The target was the energy transducer TonB from Runella, possibly a single domain of it: MRTRSSMKHQKWYLLTLLFFSLSGWAQQTEKEMVFVLVEEPPQFMGGQDSLMRFIKYHLKYPAAAREAKIKGVVHLRFIIEADGRITNAEITRGLGYGCDEEALRVFNEFPKWKPGRQSGKNLRVQYFLPIRFAVE

The starting binder was a nanobody of 120 residues: QVQLVESGGGLVQAGGSLRLSCAASGSNFRILADGWYRQAPGKQRELVAAISSGGSANYGDFVKGRFTISRGNAKNTVYLQMNSLSVEDTAVYYCAALVLDSDWQPVVYWGQGTQVTVSS

The predicted pose of the binder on its target:
Amino acid sequence: MRTRSSMKHQKWYLLTLLFFSLSGWAQQTEKEMVFVLVEEPPQFMGGQDSLMRFIKYHLKYPAAAREAKIKGVVHLRFIIEADGRITNAEITRGLGYGCDEEALRVFNEFPKWKPGRQSGKNLRVQYFLPIRFAVE
Amino acid sequence: QVQLVESGGGLVQAGGSLRLSCAASGSNFRILADGWYRQAPGKQRELVAAISSGGSANYGDFVKGRFTISRGNAKNTVYLQMNSLSVEDTAVYYCAALVLDSDWQPVVYWGQGTQVTVSS
Repeated sequence: MRTRSSMKHQKWYLLTLLFFSLSGWAQQTEKEMVFVLVEEPPQFMGGQDSLMRFIKYHLKYPAAAREAKIKGVVHLRFIIEADGRITNAEITRGLGYGCDEEALRVFNEFPKWKPGRQSGKNLRVQYFLPIRFAVE
Repeated sequence: QVQLVESGGGLVQAGGSLRLSCAASGSNFRILADGWYRQAPGKQRELVAAISSGGSANYGDFVKGRFTISRGNAKNTVYLQMNSLSVEDTAVYYCAALVLDSDWQPVVYWGQGTQVTVSS
């Protein structure tokens, strides 16, 4: 019967697909390397003081957090791309009460950053940003 | 509250090898990345090698495949294997760590440095 031939053909294709997937995944991983420590770290335009002023200007204390008198820090992790775009925002430690959503909203307001550099090349760099919520 | 202690520096002949170690100690910290920097007299500090907590490594262009950064199984020790050393590698080597402390603040800590001297 032809069923066994079909099974062998299917197993061959499955092994082939797995092989191609691993090969493509490895290439993609190498091209998308993200660094943490580099020779020239990425910077917000105007430096740390400008970053803090930007956050203060844009950050809105959520009503639920204000009523509950919530104080604390929301921790963001994101990538500063080689062209200065910011991508892949993630809350690594949240605060709740609408603060996490507000931190992400402010992230989406960021202009381009100065990218990290090493040996004359712009690099993708992982950045860690604490955003403090305190009573106004 | 994190201390970094370098070891393994010293005098070596050109073409030789050295292995630098950096041990981190302290309480309530998480290492996000480790690195080695160097500074020769009259020169700016430059990155030699860095390794993320996920194991991705990057190197200064002058390394040209001669050095390898790695992390020990305990994760609080980082190594720099230095091969094919030349006189231009003479410098003080500092380890650095990007750490999340107990207040979740990202802080860079530095070691005191270890001298590497390469003789011709």

Residues are numbered sequentially along each chain, not by an antibody scheme. All structures and binding outcomes described here were computed, not measured.

The site combined target loops, around F35 to E39 and Q118 to S119, with strands bearing H75, F128 and P130. In the starting model, the binder's CDR1 set A33 against target V36 and L37, and L32 against target F128. CDR2 met target F35, L37 and Q118, while CDR3 reached across the strands. The binder's framework also took part, with L47 resting on target V38, E39 and Q118.

Round 1 tried A96R, at the base of the binder's CDR3, and the predicted effect on binding was neutral. Alanine only grazed target L37, and arginine, for all its length and charge, did no more. Elsewhere, binder S56 gained a hydrogen bond to the backbone of target V34, and binder E46 no longer lay near the like charge of target E39. These shifts brought no clear benefit, so the starting design remained the baseline, the best design so far and the one on which the next edit was made.

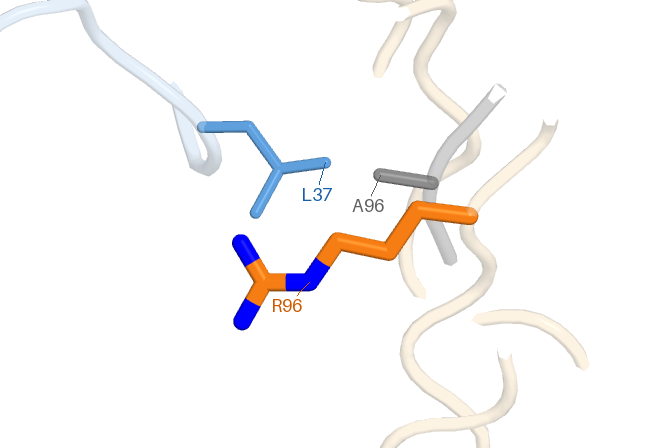
A96R is shown beside target L37, with the old side chain in gray, the new one in orange and the target in blue. The close-ups each come from a single predicted structure, whose polar contacts are dashed; only those that persist from model to model count as bonds in the text.

With A33Y in round 2, the predicted affinity of the binder for the target fell sharply. The small methyl group of this CDR1 alanine had nestled against target V36 and L37, whereas the tyrosine variant could not be placed on the target with confidence. A phenol ring probably needed more room than those residues left. The edit was dropped.

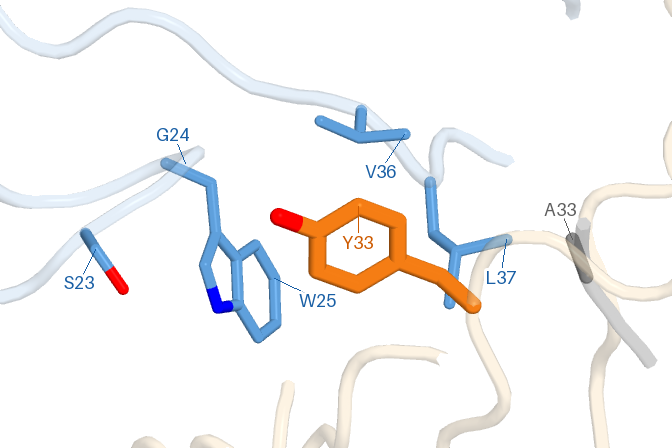
A33Y is shown with target residues including W25, V36 and L37.

Round 3 made L98F in CDR3, and of the baseline and this variant, the better predicted binder was the baseline. Leucine had leaned on target F128. Pairing two aromatic rings can look attractive on paper, but the variant had no reliable binding pose, perhaps because the rigid ring fitted less easily than leucine. Binder L98 stayed.

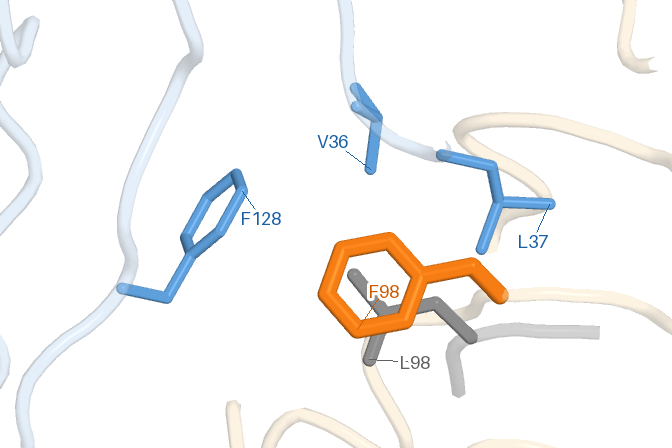
L98F is shown with target V36, L37 and F128.

In round 4, predicted binding after the paired CDR3 edits W104G/Q105Y was stronger. Tryptophan had lain against target H75 and R93, while glycine only brushed target H75 and P130. Next door, glutamine's marginal contact with target P130 became firm packing by tyrosine. Aromatic faces suit proline rings, and glycine may have let the loop settle differently, but neither edit was tested alone, so neither can take the credit. Both entered the baseline.

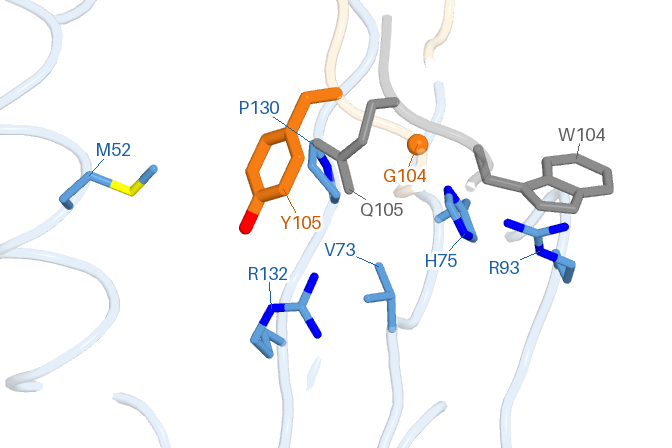
W104G/Q105Y is shown with target residues including H75, R93 and P130.

Round 5 tried L32G in CDR1, and the computed effect was unfavorable for binding. Leucine had covered part of target F128, and glycine kept no consistent contact with the target. The likely cost was the loss of hydrophobic packing against that ring. The baseline kept L32.

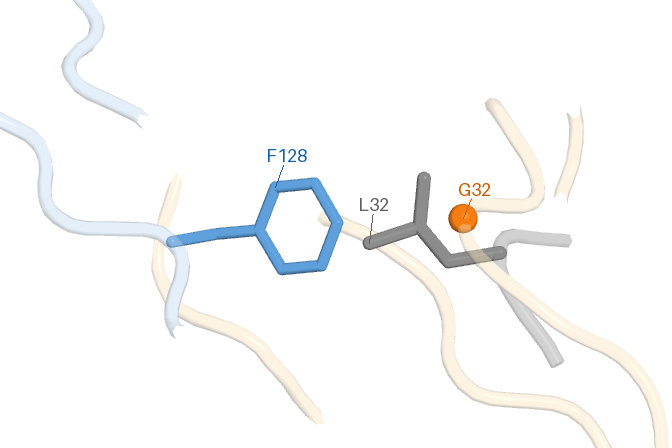
L32G is shown with target F128.

With A57T in round 6, the modelled affinity rose. This CDR2 alanine had made no lasting target contact, and threonine only just reached target M33. Farther away, binder Y105 gained packing against target Q48. The local contact hardly explained the gain, although threonine's preference for extended backbones may have helped to steady this stretch. A57T was carried forward.

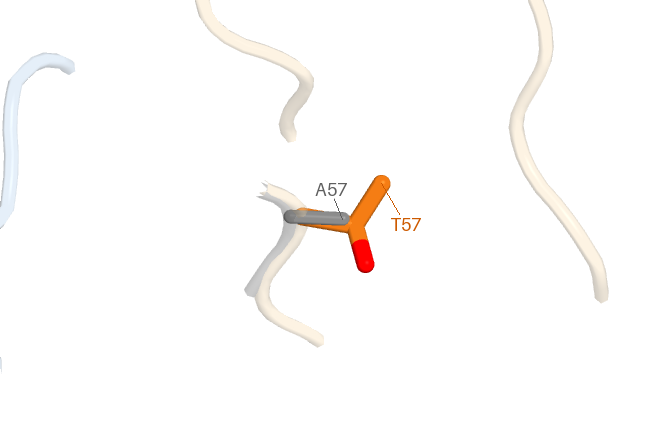
A57T is shown with no target residue near enough to be drawn.

Round 7 applied L98F to the updated baseline, and of the two, the baseline was expected to bind better. Here leucine rested on target V36, while phenylalanine reached target V36, L37 and F128. The surrounding interface shifted too. Binder L47 gained packing on target V38, and backbone hydrogen bonds joined binder Y59 and D61 to target Q118 and S119, respectively. However, binder L47 lost its backbone hydrogen bond to target E39, binder D103 its salt bridge to target R132, and binder Y105 its contact with target Q48. The ring seemed to win local contacts at the expense of the wider fit, and the edit was again set aside.

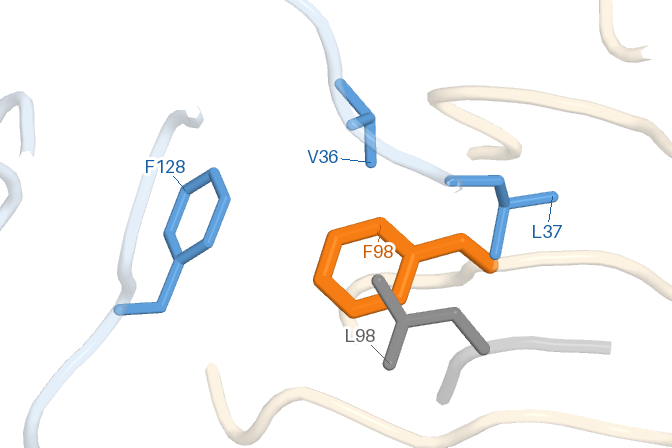
L98F is shown among target V36, L37 and F128.

In round 8, predicted binding after S52W was much weaker. The CDR2 serine had been in light contact with target V36, and with tryptophan no dependable complex emerged. A light contact need not mean spare room, and the indole was probably too large for this spot. Serine was retained.

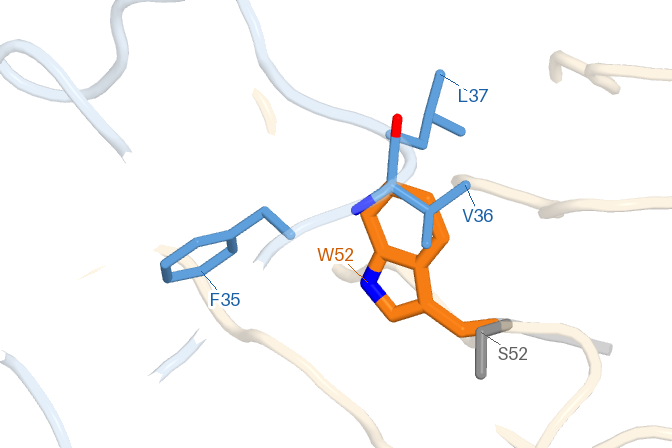
S52W is laid onto the baseline's pose, beside target F35, V36 and L37.

Round 9 tried N58T, also in CDR2, and the predicted effect was strongly unfavorable. Both side chains sat against target F35, and the visible loss was elsewhere, in the packing of binder L47 on target E39. That did little to explain so large a drop. In the starting model, this asparagine had formed a hydrogen bond to the backbone of target L37, so the reach and geometry of its amide may have mattered. The baseline was unchanged.

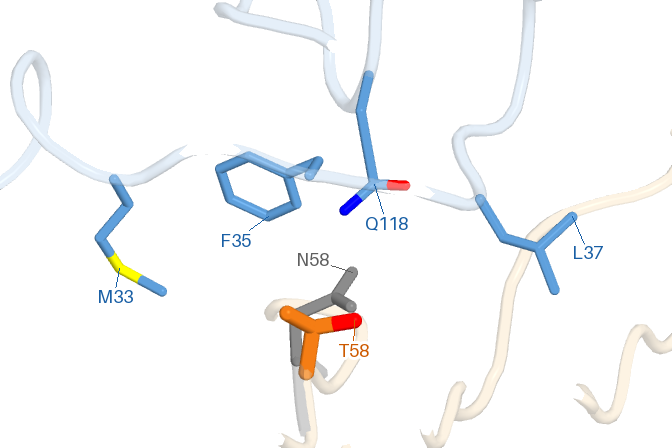
N58T is shown with target M33, F35, L37 and Q118.

With P106E in round 10, the computed affinity for the target rose. The CDR3 proline had packed against target Y127. Glutamate preserved that contact and added a hydrogen bond to the backbone of target F128, while binder L47 and D61 gained packing on target V38 and S119, respectively. Proline has neither a backbone NH nor a polar side chain, so the replacement plausibly gave the target strand a partner it had lacked. P106E joined the baseline.

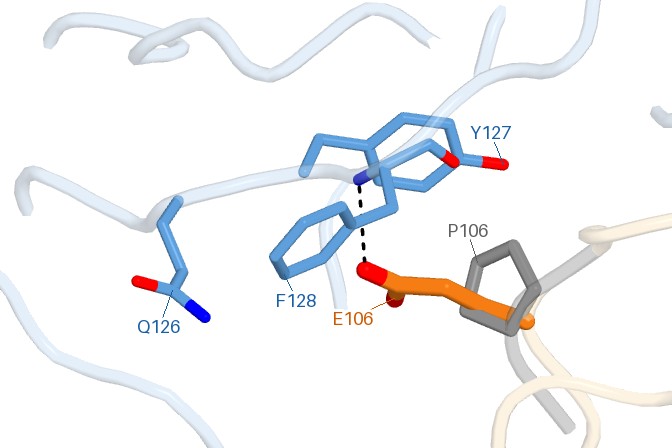
P106E is shown with target Q126, Y127 and F128.

Round 11 made G35I in CDR1, and between baseline and variant, the baseline was by far the better predicted binder. Glycine had only skimmed target L37. Isoleucine packed against it, but the binder adopted a different pose. The absence of a side chain had probably allowed the close approach on which the earlier pose depended. Glycine stayed.

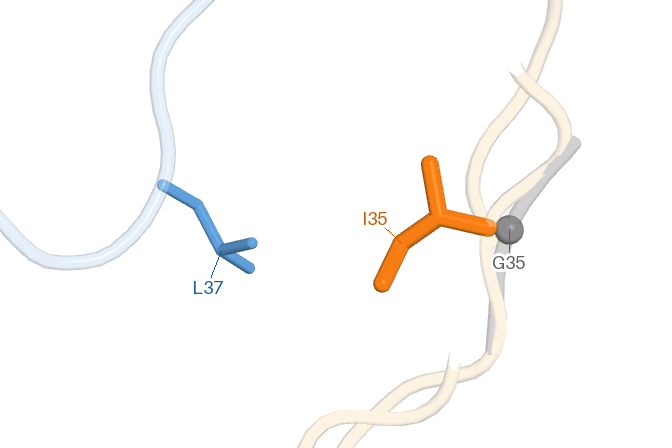
G35I is shown beside target L37, with the old binder laid onto the variant's pose.

In round 12, modelled binding after D103S was about the same. The CDR3 aspartate had formed a salt bridge with target R132, whereas serine made only glancing contacts with target H75, P130 and R132. The bridge apparently contributed little overall, as can happen when water competes for both charges. The edit was not adopted.

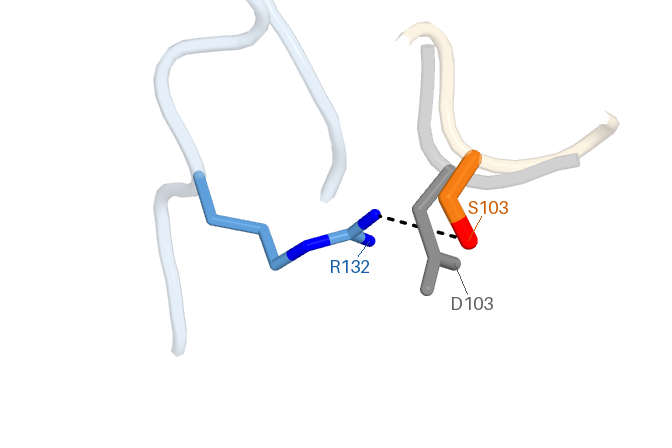
D103S is shown with target R132.

Round 13 tried A33M in CDR1, and the computed effect was highly unfavorable for binding. Alanine's fit against target V36 and L37 gave way to a complex with no trustworthy pose. Methionine is flexible and hydrophobic, yet it fared as tyrosine had, which pointed to size as the shared problem. The baseline kept alanine.

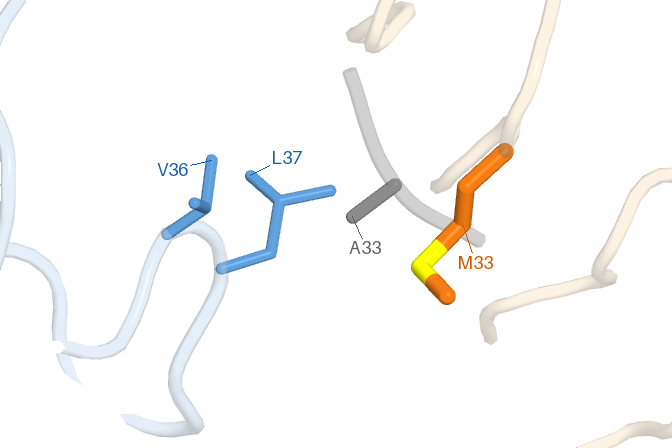
A33M is shown with target V36 and L37.

With D103Y in round 14, the predicted affinity stayed roughly where it was. Tyrosine gave up the salt bridge to target R132 for faint contacts with target H75, P130 and R132, and binder D61 lost its packing on target S119. Since an acid, a small polar residue and a large aromatic all performed similarly, this CDR3 position appeared tolerant. Aspartate remained.

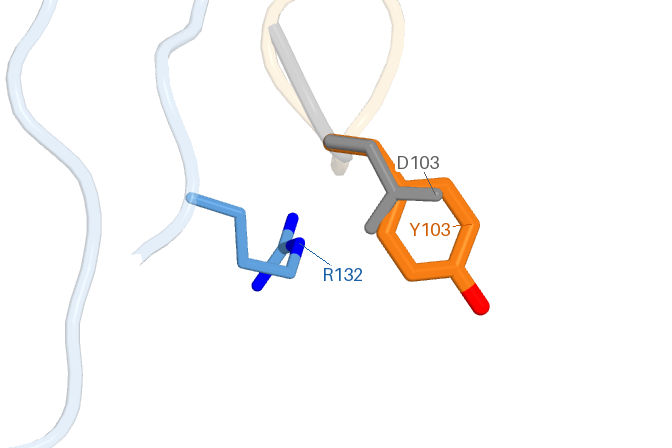
D103Y is shown with target R132.

Round 15 made N58Y, and of the two designs, the baseline was predicted to bind far better. In that baseline, the CDR2 asparagine lay against target F35 and formed hydrogen bonds to target Q118 and the backbone of target L37. The tyrosine variant found no convincing placement. Together with N58T, this suggested a need for the amide's particular size and bonding pattern, which neither hydroxyl-bearing replacement could supply. Asparagine was kept.

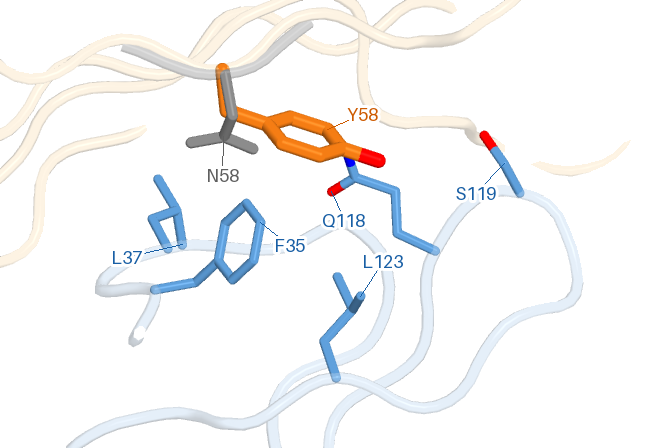
N58Y is laid onto the baseline's pose, near target residues including F35, L37 and Q118.

In round 16, expected binding after L100I was essentially unchanged. Leucine and isoleucine at this CDR3 position both rested against target F128, so the ring seemed to accept either branching pattern. With no clear gain, the baseline kept leucine.

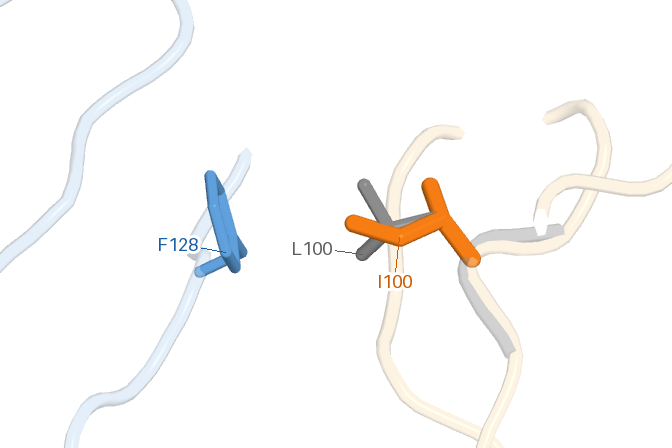
L100I is shown with target F128.

The best design overall carried A57T/W104G/Q105Y/P106E. It had a confidently modelled interface and was predicted to bind far better than the start.

Its sequence was: QVQLVESGGGLVQAGGSLRLSCAASGSNFRILADGWYRQAPGKQRELVAAISSGGSTNYGDFVKGRFTISRGNAKNTVYLQMNSLSVEDTAVYYCAALVLDSDGYEVVYWGQGTQVTVSS

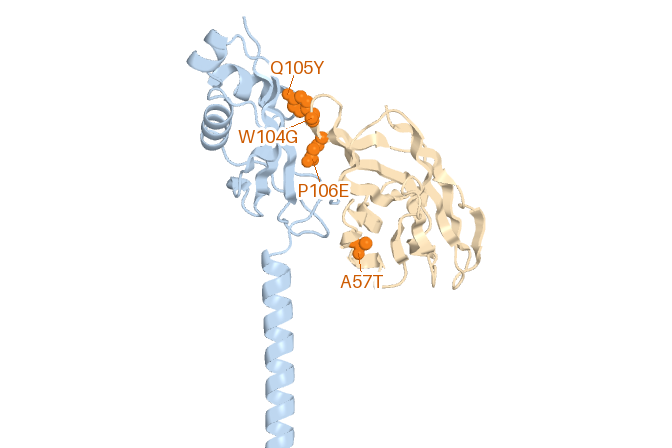
The whole final complex is shown with the target in pale blue, the binder in pale orange and the side chains that differ from the start as orange spheres.

Against this target, the predictions favored a binder that stayed small where it met target V36 and L37. That meant A33, G35 and S52 on the binder, where every bulkier replacement was heavily penalized. They favored asparagine at binder position 58, packing on target F35 and bonding to target Q118 and the L37 backbone, alongside framework L47 against the target loops. Aliphatic side chains suited the hydrophobic patch around target V36 and F128: leucine at binder positions 32 and 98, and leucine or isoleucine at 100.

Along the target strands, the preferred CDR3 combined G104 with Y105, whose ring met target P130 and Q48, and used E106 to bond to the backbone of target F128. Threonine was preferred to alanine at binder position 57 for less evident reasons, while position 103 did not need its charge. The changes to avoid in the binder, by these predictions, were adding bulk at 33, 35 or 52, exchanging the amide at 58, removing the side chain at 32, and placing phenylalanine at 98.